The target is a SnoaL-like domain-containing protein from Chloroflexota: MDDQSPEAIVRAFVDHVNGGNLAGIASLLSDDIVFIDASGNVHRRDKSFMAGYLAQFPEYRIHVHGILLSGNGVAIIGQTTGSHVSPQVEANETIVWAAEVRDGLIAEWRIYAESE

The starting binder is a 93-residue minibinder: QRFRFRRGNFTFEVVIENPIFGREFLIQLREQFLQLELEFREEEEEILEEGDEEEVEEALEEVERARQRLMRKRFRKIKKYVRKQKRRAERRQ

In silico complex, binder last:
């Protein structure tokens, strides 16, 4: 796998999230990063958008089950453990994280959750 | 496992790391994801051509919320369909 590919960059980002590596996370985000959370709230130009969440939920893990790749777009399909959502919901909920990679950096990060 | 597909002028890849998300489920999800992108692209382009920076940003946020709601709905529908197909296969042993 080319380590500069959109897939490699997004996989490295997920590895940093799972390792709680805030510096690693920020290093892979563009200065004009757009983060859209599961409620549809938009957060712009904040490379530290994961910092508070990971401090509150240090056991948070993204478990990758599948990946869709198209051009600069990468969609990760999977589940979480250790999030703010109950373990029962997590075990039955599938989440899609959709990323756009530009110039070797993540420029967009969107969360689609089933939520019930 | 890694699969390459061609749909019209688009090529995409599907990577399966957990077989609970079978190949057909990921293909269906990709099709819905692409369809949503195409449906919203014209609206986003119109918004970017009009208004000042604050009006554009607010309008794009509304589009993002609408996109998330619709994707969530379609994702549930696809998951329900896949579960139904699994149950049919199990009964036909």
């Amino acid at each position: 796998m080319d380590d500069q590919s959109p897939e490699a960059i997004v996989r490295a980002f997920v590895d940093h999230v799972n390792g709680g590596n805030l510096a690693g996370i920020a290093s892979l985000l563009s200065d004009d990063i757009v983060f859209i959370d599961a409620s549809g709230n938009v957060h712009r130009r904040d490379k530290s958008f994961m910092a508070g969440y990971l401090a509150q939920f240090p056991e948070y893990r993204i478990h990758v089950h599948g990946i869709l790749l198209s051009g600069n777009g990468v969609a990760i399909i999977g589940q979480t453990t250790g999030s703010h959502v109950s373990p029962q919901v997590e075990a039955n909920e599938t989440i899609v994280w959709a990323a756009e990679v530009r110039d070797g950096l993540i420029a967009e990060w969107r969360i689609y959750a089933e939520s019930e | 496992q890694r699969f390459r597909f061609r749909r019209g002028n688009f090529t995409f890849e599907v990577v399966i790391e957990n077989p609970i998300f079978g190949r057909e489920f990921l293909i269906q999800l990709r099709e819905q994801f692409l369809q949503l992108e195409l449906e919203f692209r014209e609206e986003e382009e119109e918004i970017l051509e009009e208004g000042d920076e604050e009006e554009v940003e607010e309008a794009l946020e509304e589009v993002e919320r609408a996109r998330q709601r619709l994707m969530r709905k379609r994702f549930r529908k696809i998951k329900k369909y896949v579960r139904k197909q699994k149950r049919r296969a199990e009964r036909r042993q």

The site lies mainly on the target's β-strands, where hydrophobic residues such as L68, I77 and V96 occur alongside charged ones such as E100, E108 and R110. All structures and binding effects described here are computed, and none has been measured. Each round mutates the working design, the best binder so far, and is compared with it.

## Round 1

V14D in strand 2, E17Q in a loop and E57I in helix 2 alter the starting binder, which has no reliable placement on the target. The calculation disfavors the set. The pose remains uncertain, so contacts offer no explanation.

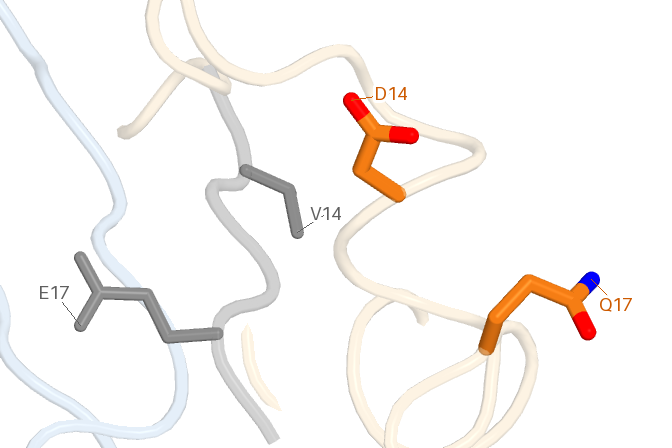
E17Q and V14D, with the old binder overlaid on the new pose, old side chains gray and new ones orange; target residues, blue elsewhere, are too distant to draw. The close-ups each come from a single predicted structure, whose polar contacts are dashed; the text counts only contacts that most of the models share.

## Round 2

The loop mutation N18Q accompanies R72H and F75H in helix 2, all at positions without assignable contacts. The predicted effect is negative, and again no dependable pose shows why.

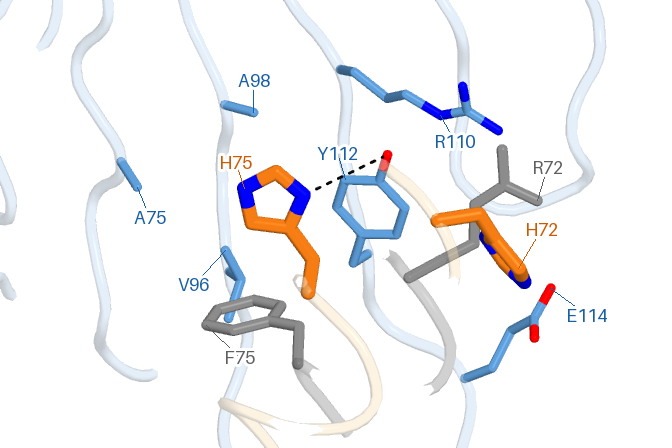
F75H and R72H near target V96, Y112 and E114, with the old binder overlaid on the new pose.

## Round 3

V15I enlarges a strand 2 side chain whose partners are unknown. The score hardly moves, the placement stays unresolved, and valine is retained.

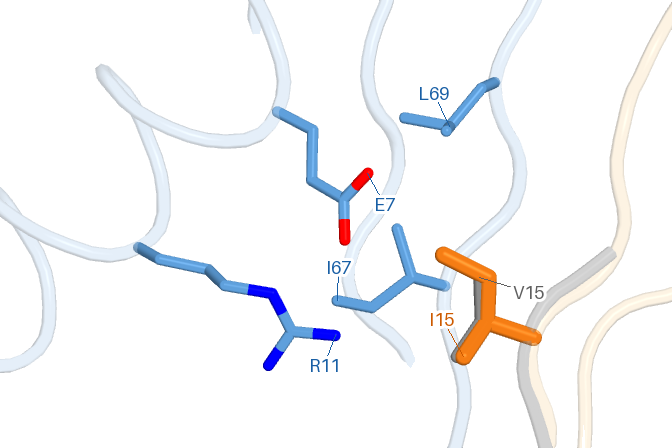
V15I with target E7, R11, I67 and L69.

## Round 4

E64F replaces an acid with an aromatic ring in helix 2 of the still unplaced binder. The calculation is indifferent. No clear pose emerges, and the starting sequence remains the working design.

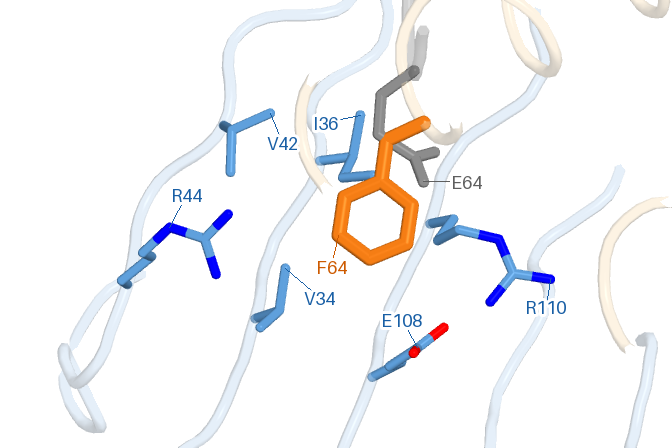
E64F with target I36, V42 and R110.

## Round 5

F10R in strand 2, F21Y in the loop and K79R in helix 2 change residues with no established contacts. Together they are predicted to improve binding and are carried forward. The binder now has a defined pose: Y21 hydrogen-bonds to and rests against target H65, R79 meets target E114, and R10 has no consistent partner. The tyrosine hydroxyl may help settle the pose, but no mutation is tested alone.

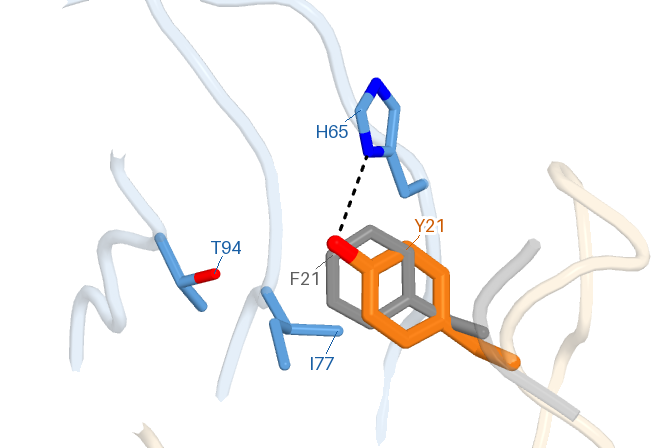
F21Y with target H65, I77 and T94.

## Round 6

Y21F removes the hydroxyl bonded to target H65, L38Q alters a helix 1 residue grazing target S70, and E90R changes a helix 2 residue without stable contact. The variant is far inferior by the score and is discarded. It no longer adopts a reliable pose. Loss of the hydroxyl may contribute, though either companion could be responsible.

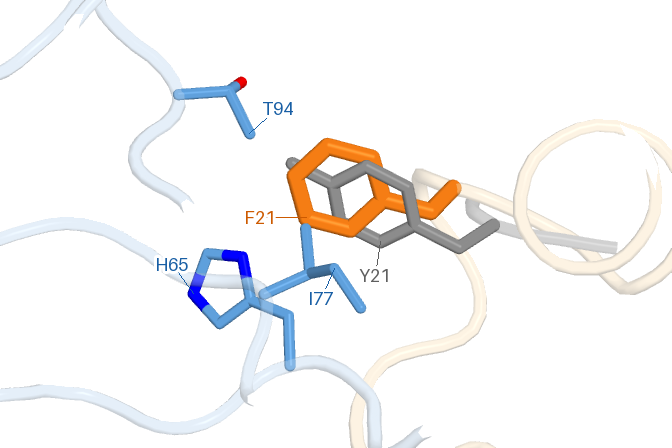
Y21F with target H65, I77 and T94.

## Round 7

R83K shortens a helix 2 residue that only brushes target N92 and E114. It is favored by the calculation and joins the working design. K83 makes no lasting contact, so the benefit is probably indirect. Binder R41 gains a hydrogen bond to the backbone of target A99 and is no longer near the like-charged target R102, although binder L29 loses target I77.

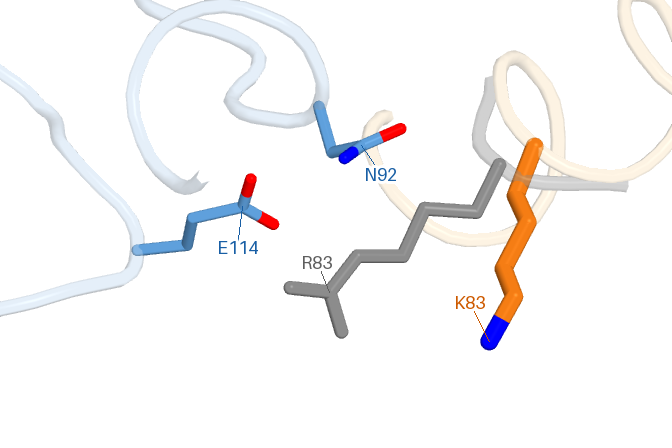
R83K with target N92 and E114.

## Round 8

In helix 1, F25E and R30L replace residues lying against target I77 and L68, respectively. The predicted effect is strongly positive, and both are kept. E25 has no steady partner, while binder L30 and L26 now cover target I77, and binder F5 and F12 reach target L68. Exchanging arginine for leucine plausibly lets a hydrophobic cluster form, although the two mutations are not separated.

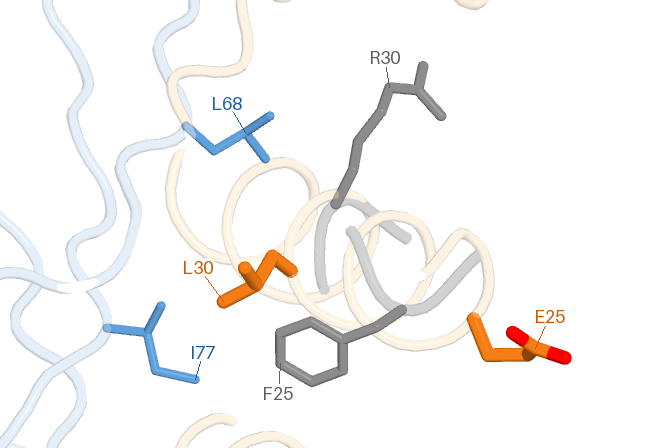
R30L and F25E with target L68 and I77.

## Round 9

L30H puts an imidazole in place of the leucine on target I77. It is predicted to impair binding severely. H30 contacts target L68 instead, and binder F5, F33 and L34 lose target L68, A75 and L69, respectively. Like the earlier arginine, histidine is probably too polar for this patch, and leucine stays.

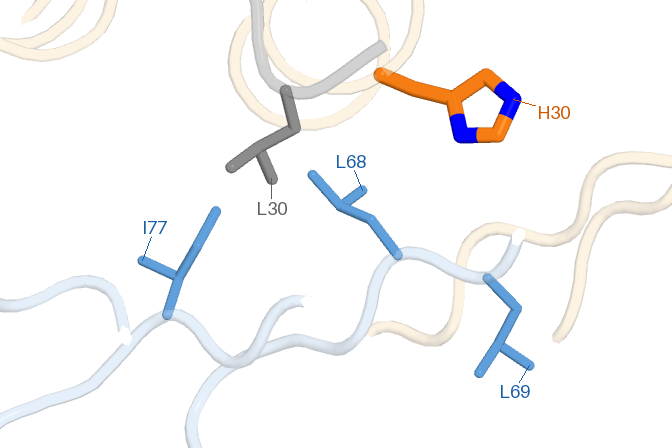
L30H with target L68, L69 and I77.

## Round 10

E13R reverses a strand 2 charge close to target E7, at a residue that packs and pairs backbones with target L69. The score is essentially unchanged, so E13 remains. R13 keeps both L69 interactions and removes the like-charge pairing, which apparently costs little.

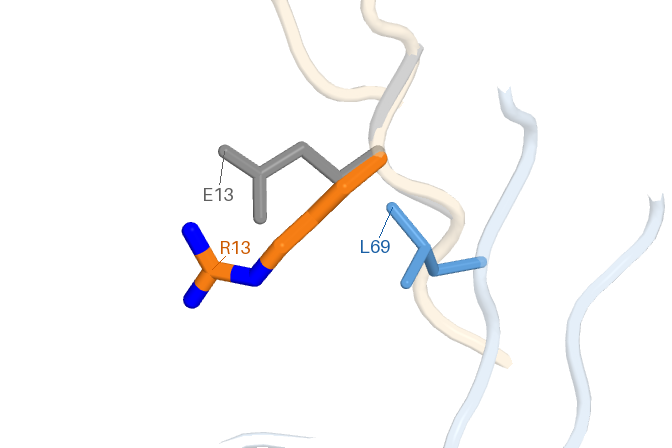
E13R with target L69.

## Round 11

R41K alters the helix 1 residue that bonds to the target's A99 backbone and forms a salt bridge with its E100, while M71P replaces a helix 2 residue on target Y112. The calculation strongly disfavors the pair. K41 bridges to target E100 and E108 and P71 still meets Y112, but the A99 bond disappears and binder F33 and L34 lose some packing. Helix distortion by proline is a likely, unisolated cause.

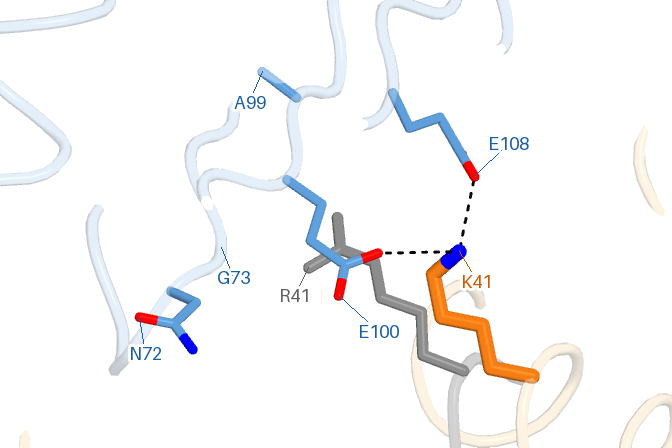
R41K with target A99, E100 and E108.

## Round 12

R41Y alone replaces the same arginine beside target A99 and E100. The predicted effect is neutral, and arginine is retained. Y41 leans on target E100 without the salt bridge or backbone bond, suggesting that neither is essential.

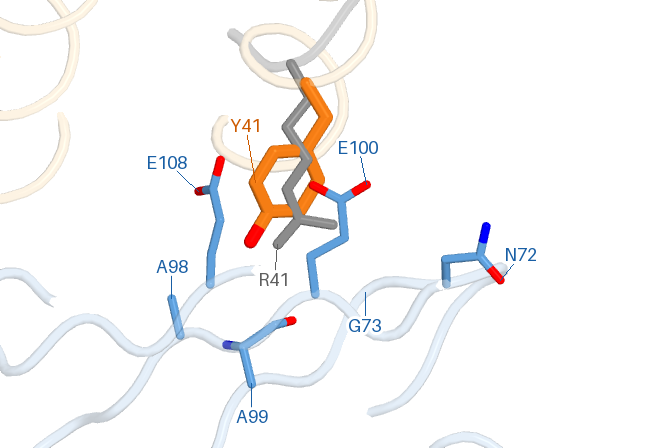
R41Y with target A99, E100 and E108.

## Round 13

R2K in strand 1, E17G in the loop and L26M in helix 1 come together. R2 pairs with target E7, L26 touches target I77, and E17 bridges to target R11 while lying against V64 and H65. The result is inferior by the score. K2 and M26 preserve those contacts, but G17 keeps only a backbone bond to target H65. Lost packing or added loop flexibility may be the cause.

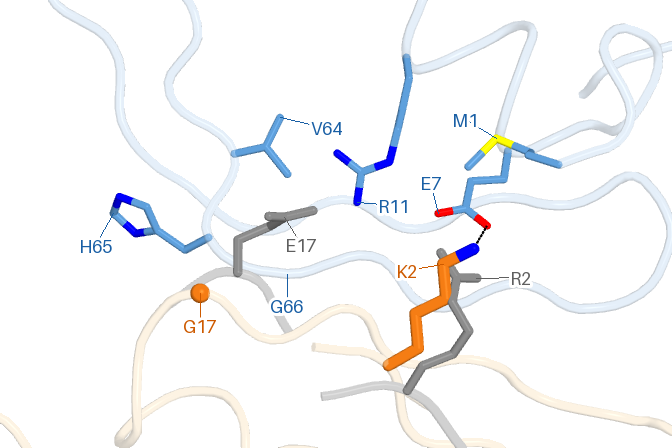
E17G and R2K with target E7, R11, V64 and H65.

## Round 14

L34Y enlarges a helix 1 residue nestled among target L68, L69, S70, G73, V74 and A75. The mutation is predicted to impair binding. Y34 adds hydrogen bonds to the backbone of target G73 and V74 but loses L69, and binder F33 loses target A75. The ring may be too bulky for a spot that leucine fits closely.

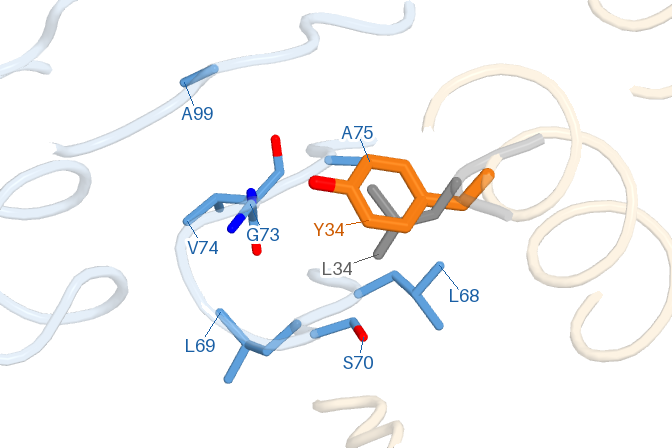
L34Y with target L68, G73, V74 and A75.

## Round 15

R76Y changes a helix 2 residue in marginal contact with target E114. The calculation shows no preference, and the mutation is not adopted. Y76 packs against and hydrogen-bonds to E114, but added contact with this target loop seems to be worth little.

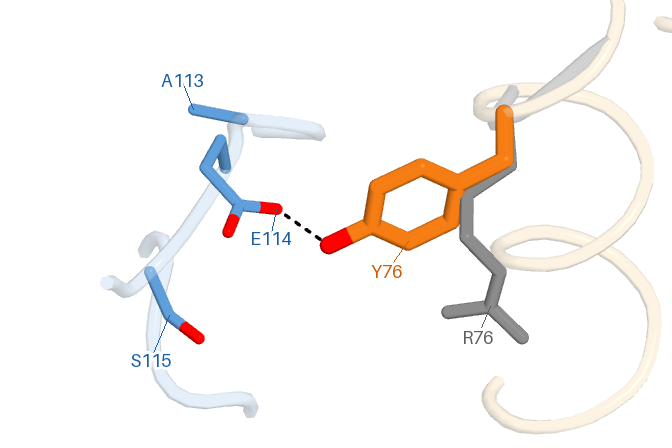
R76Y with target A113, E114 and S115.

## Round 16

V14L lengthens a strand 2 side chain resting on target L68. Predicted binding is about the same, so valine stays. L14 keeps that contact, suggesting that either aliphatic residue serves.

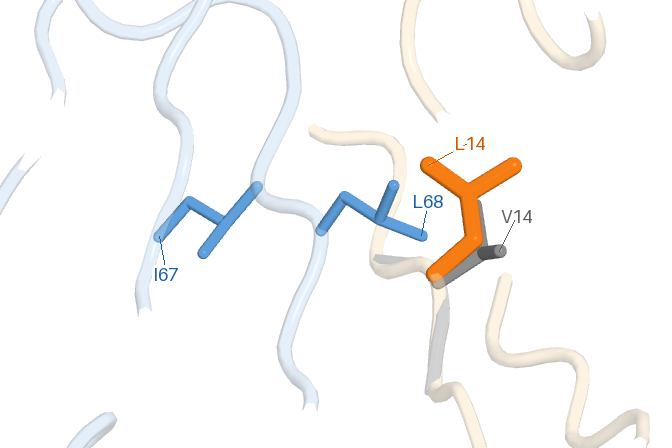
V14L with target I67 and L68.

## Round 17

E13T and N18D change residues whose backbones pair with target L69 and H65, respectively, and R79K changes one that bridges to target E93 and touches E114. The set scores level with the working design and is not kept. Both backbone pairings survive, as expected of main-chain bonds. K79 trades the salt bridge for a bond to the target's E114 backbone.

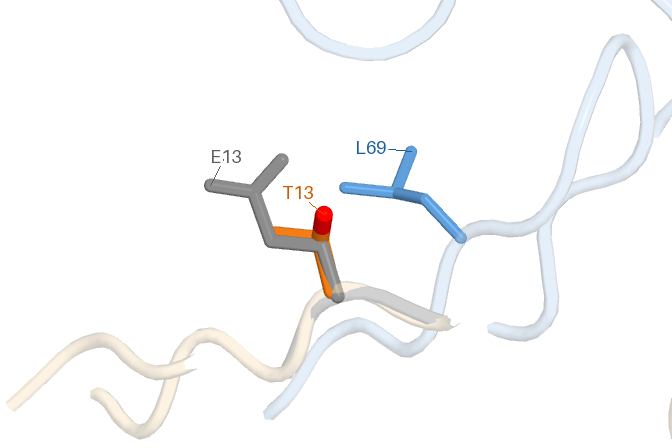
E13T with target L69.

## Round 18

E17L removes the loop carboxylate paired with target R11. The predicted effect is negligible, and glutamate remains. L17 lies against target R11, V64 and H65 and keeps the H65 backbone bond. Taken with the glycine variant, this suggests that side-chain packing matters more here than charge.

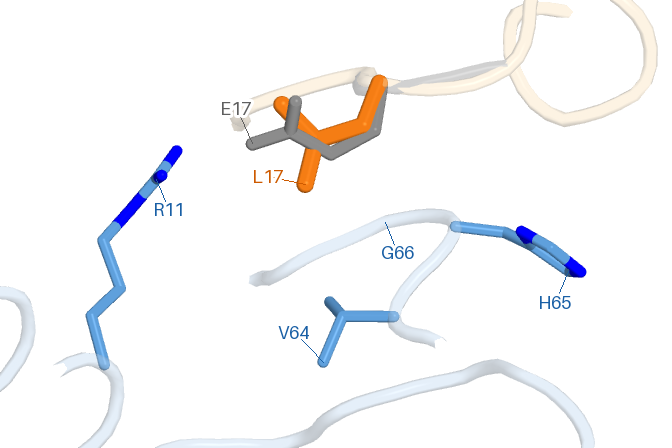
E17L with target R11, V64 and H65.

## Round 19

In strand 2, T11A changes a residue whose backbone bonds to target S70, and F12D replaces a ring on target L68 and S70. The pair is disfavored by the calculation. A11 makes only glancing contact, and D12 keeps target S70 but loses L68. Placing a charge beside the hydrophobic cluster is a likely cause, though T11A may contribute.

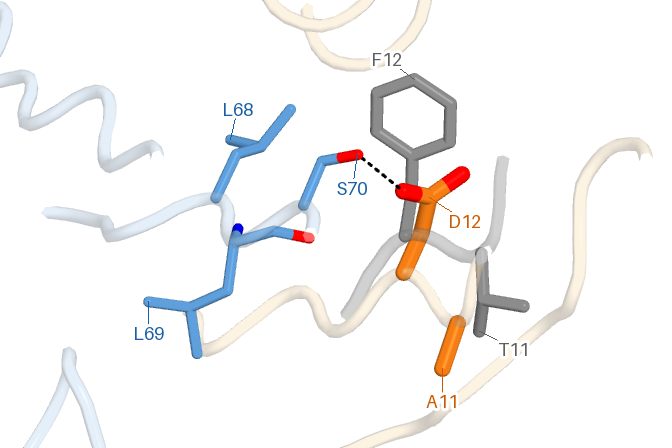
F12D and T11A with target L68, L69 and S70.

## Final design

The best design is that of round 8, carrying F10R, F21Y, F25E, R30L, K79R and R83K. It is far superior to the start by the score, and its interface is modelled with confidence.

Final sequence: QRFRFRRGNRTFEVVIENPIYGREELIQLLEQFLQLELEFREEEEEILEEGDEEEVEEALEEVERARQRLMRKRFRKIRKYVKKQKRRAERRQ

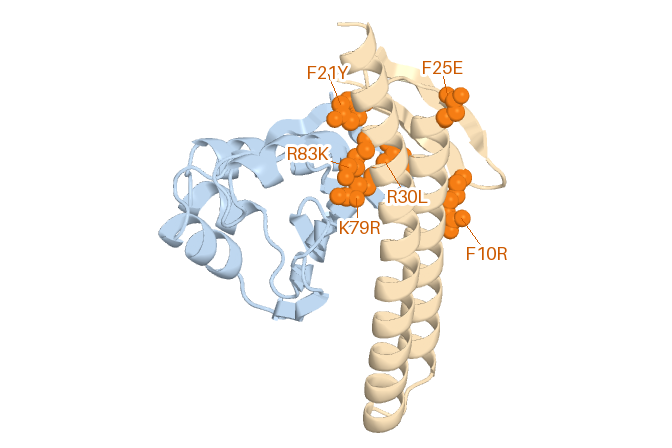
The final complex, with the target pale blue, the binder pale orange and side chains that differ from the start as orange spheres.

The predictions favor hydrophobic cover over target L68, A75 and I77. Leucine suits binder positions 30 and 34, supported by aromatic F12 and F33 and aliphatic residues at 14 and 26. Alongside, binder residues 13, 15, 17 and 18 pair backbones with target L69, I67 and H65. Position 13 accepts varied side chains, and 17 accepts glutamate or leucine.

In the model, binder Y21 rests on target H65 and I77, while binder M71, F75 and I78 cover the region of target V96 and Y112, although their individual contributions are untested. Charge appears less decisive at binder positions 13, 17, 41 and 76, and extra hydrogen bonds do not by themselves improve predicted binding.

The calculations argue against a polar residue at binder position 30 and a bulky tyrosine at 34. With less certainty, because each came with other mutations, they also argue against aspartate at 12 or 14, glycine at 17, phenylalanine at 21, proline at 71 and histidine at 75.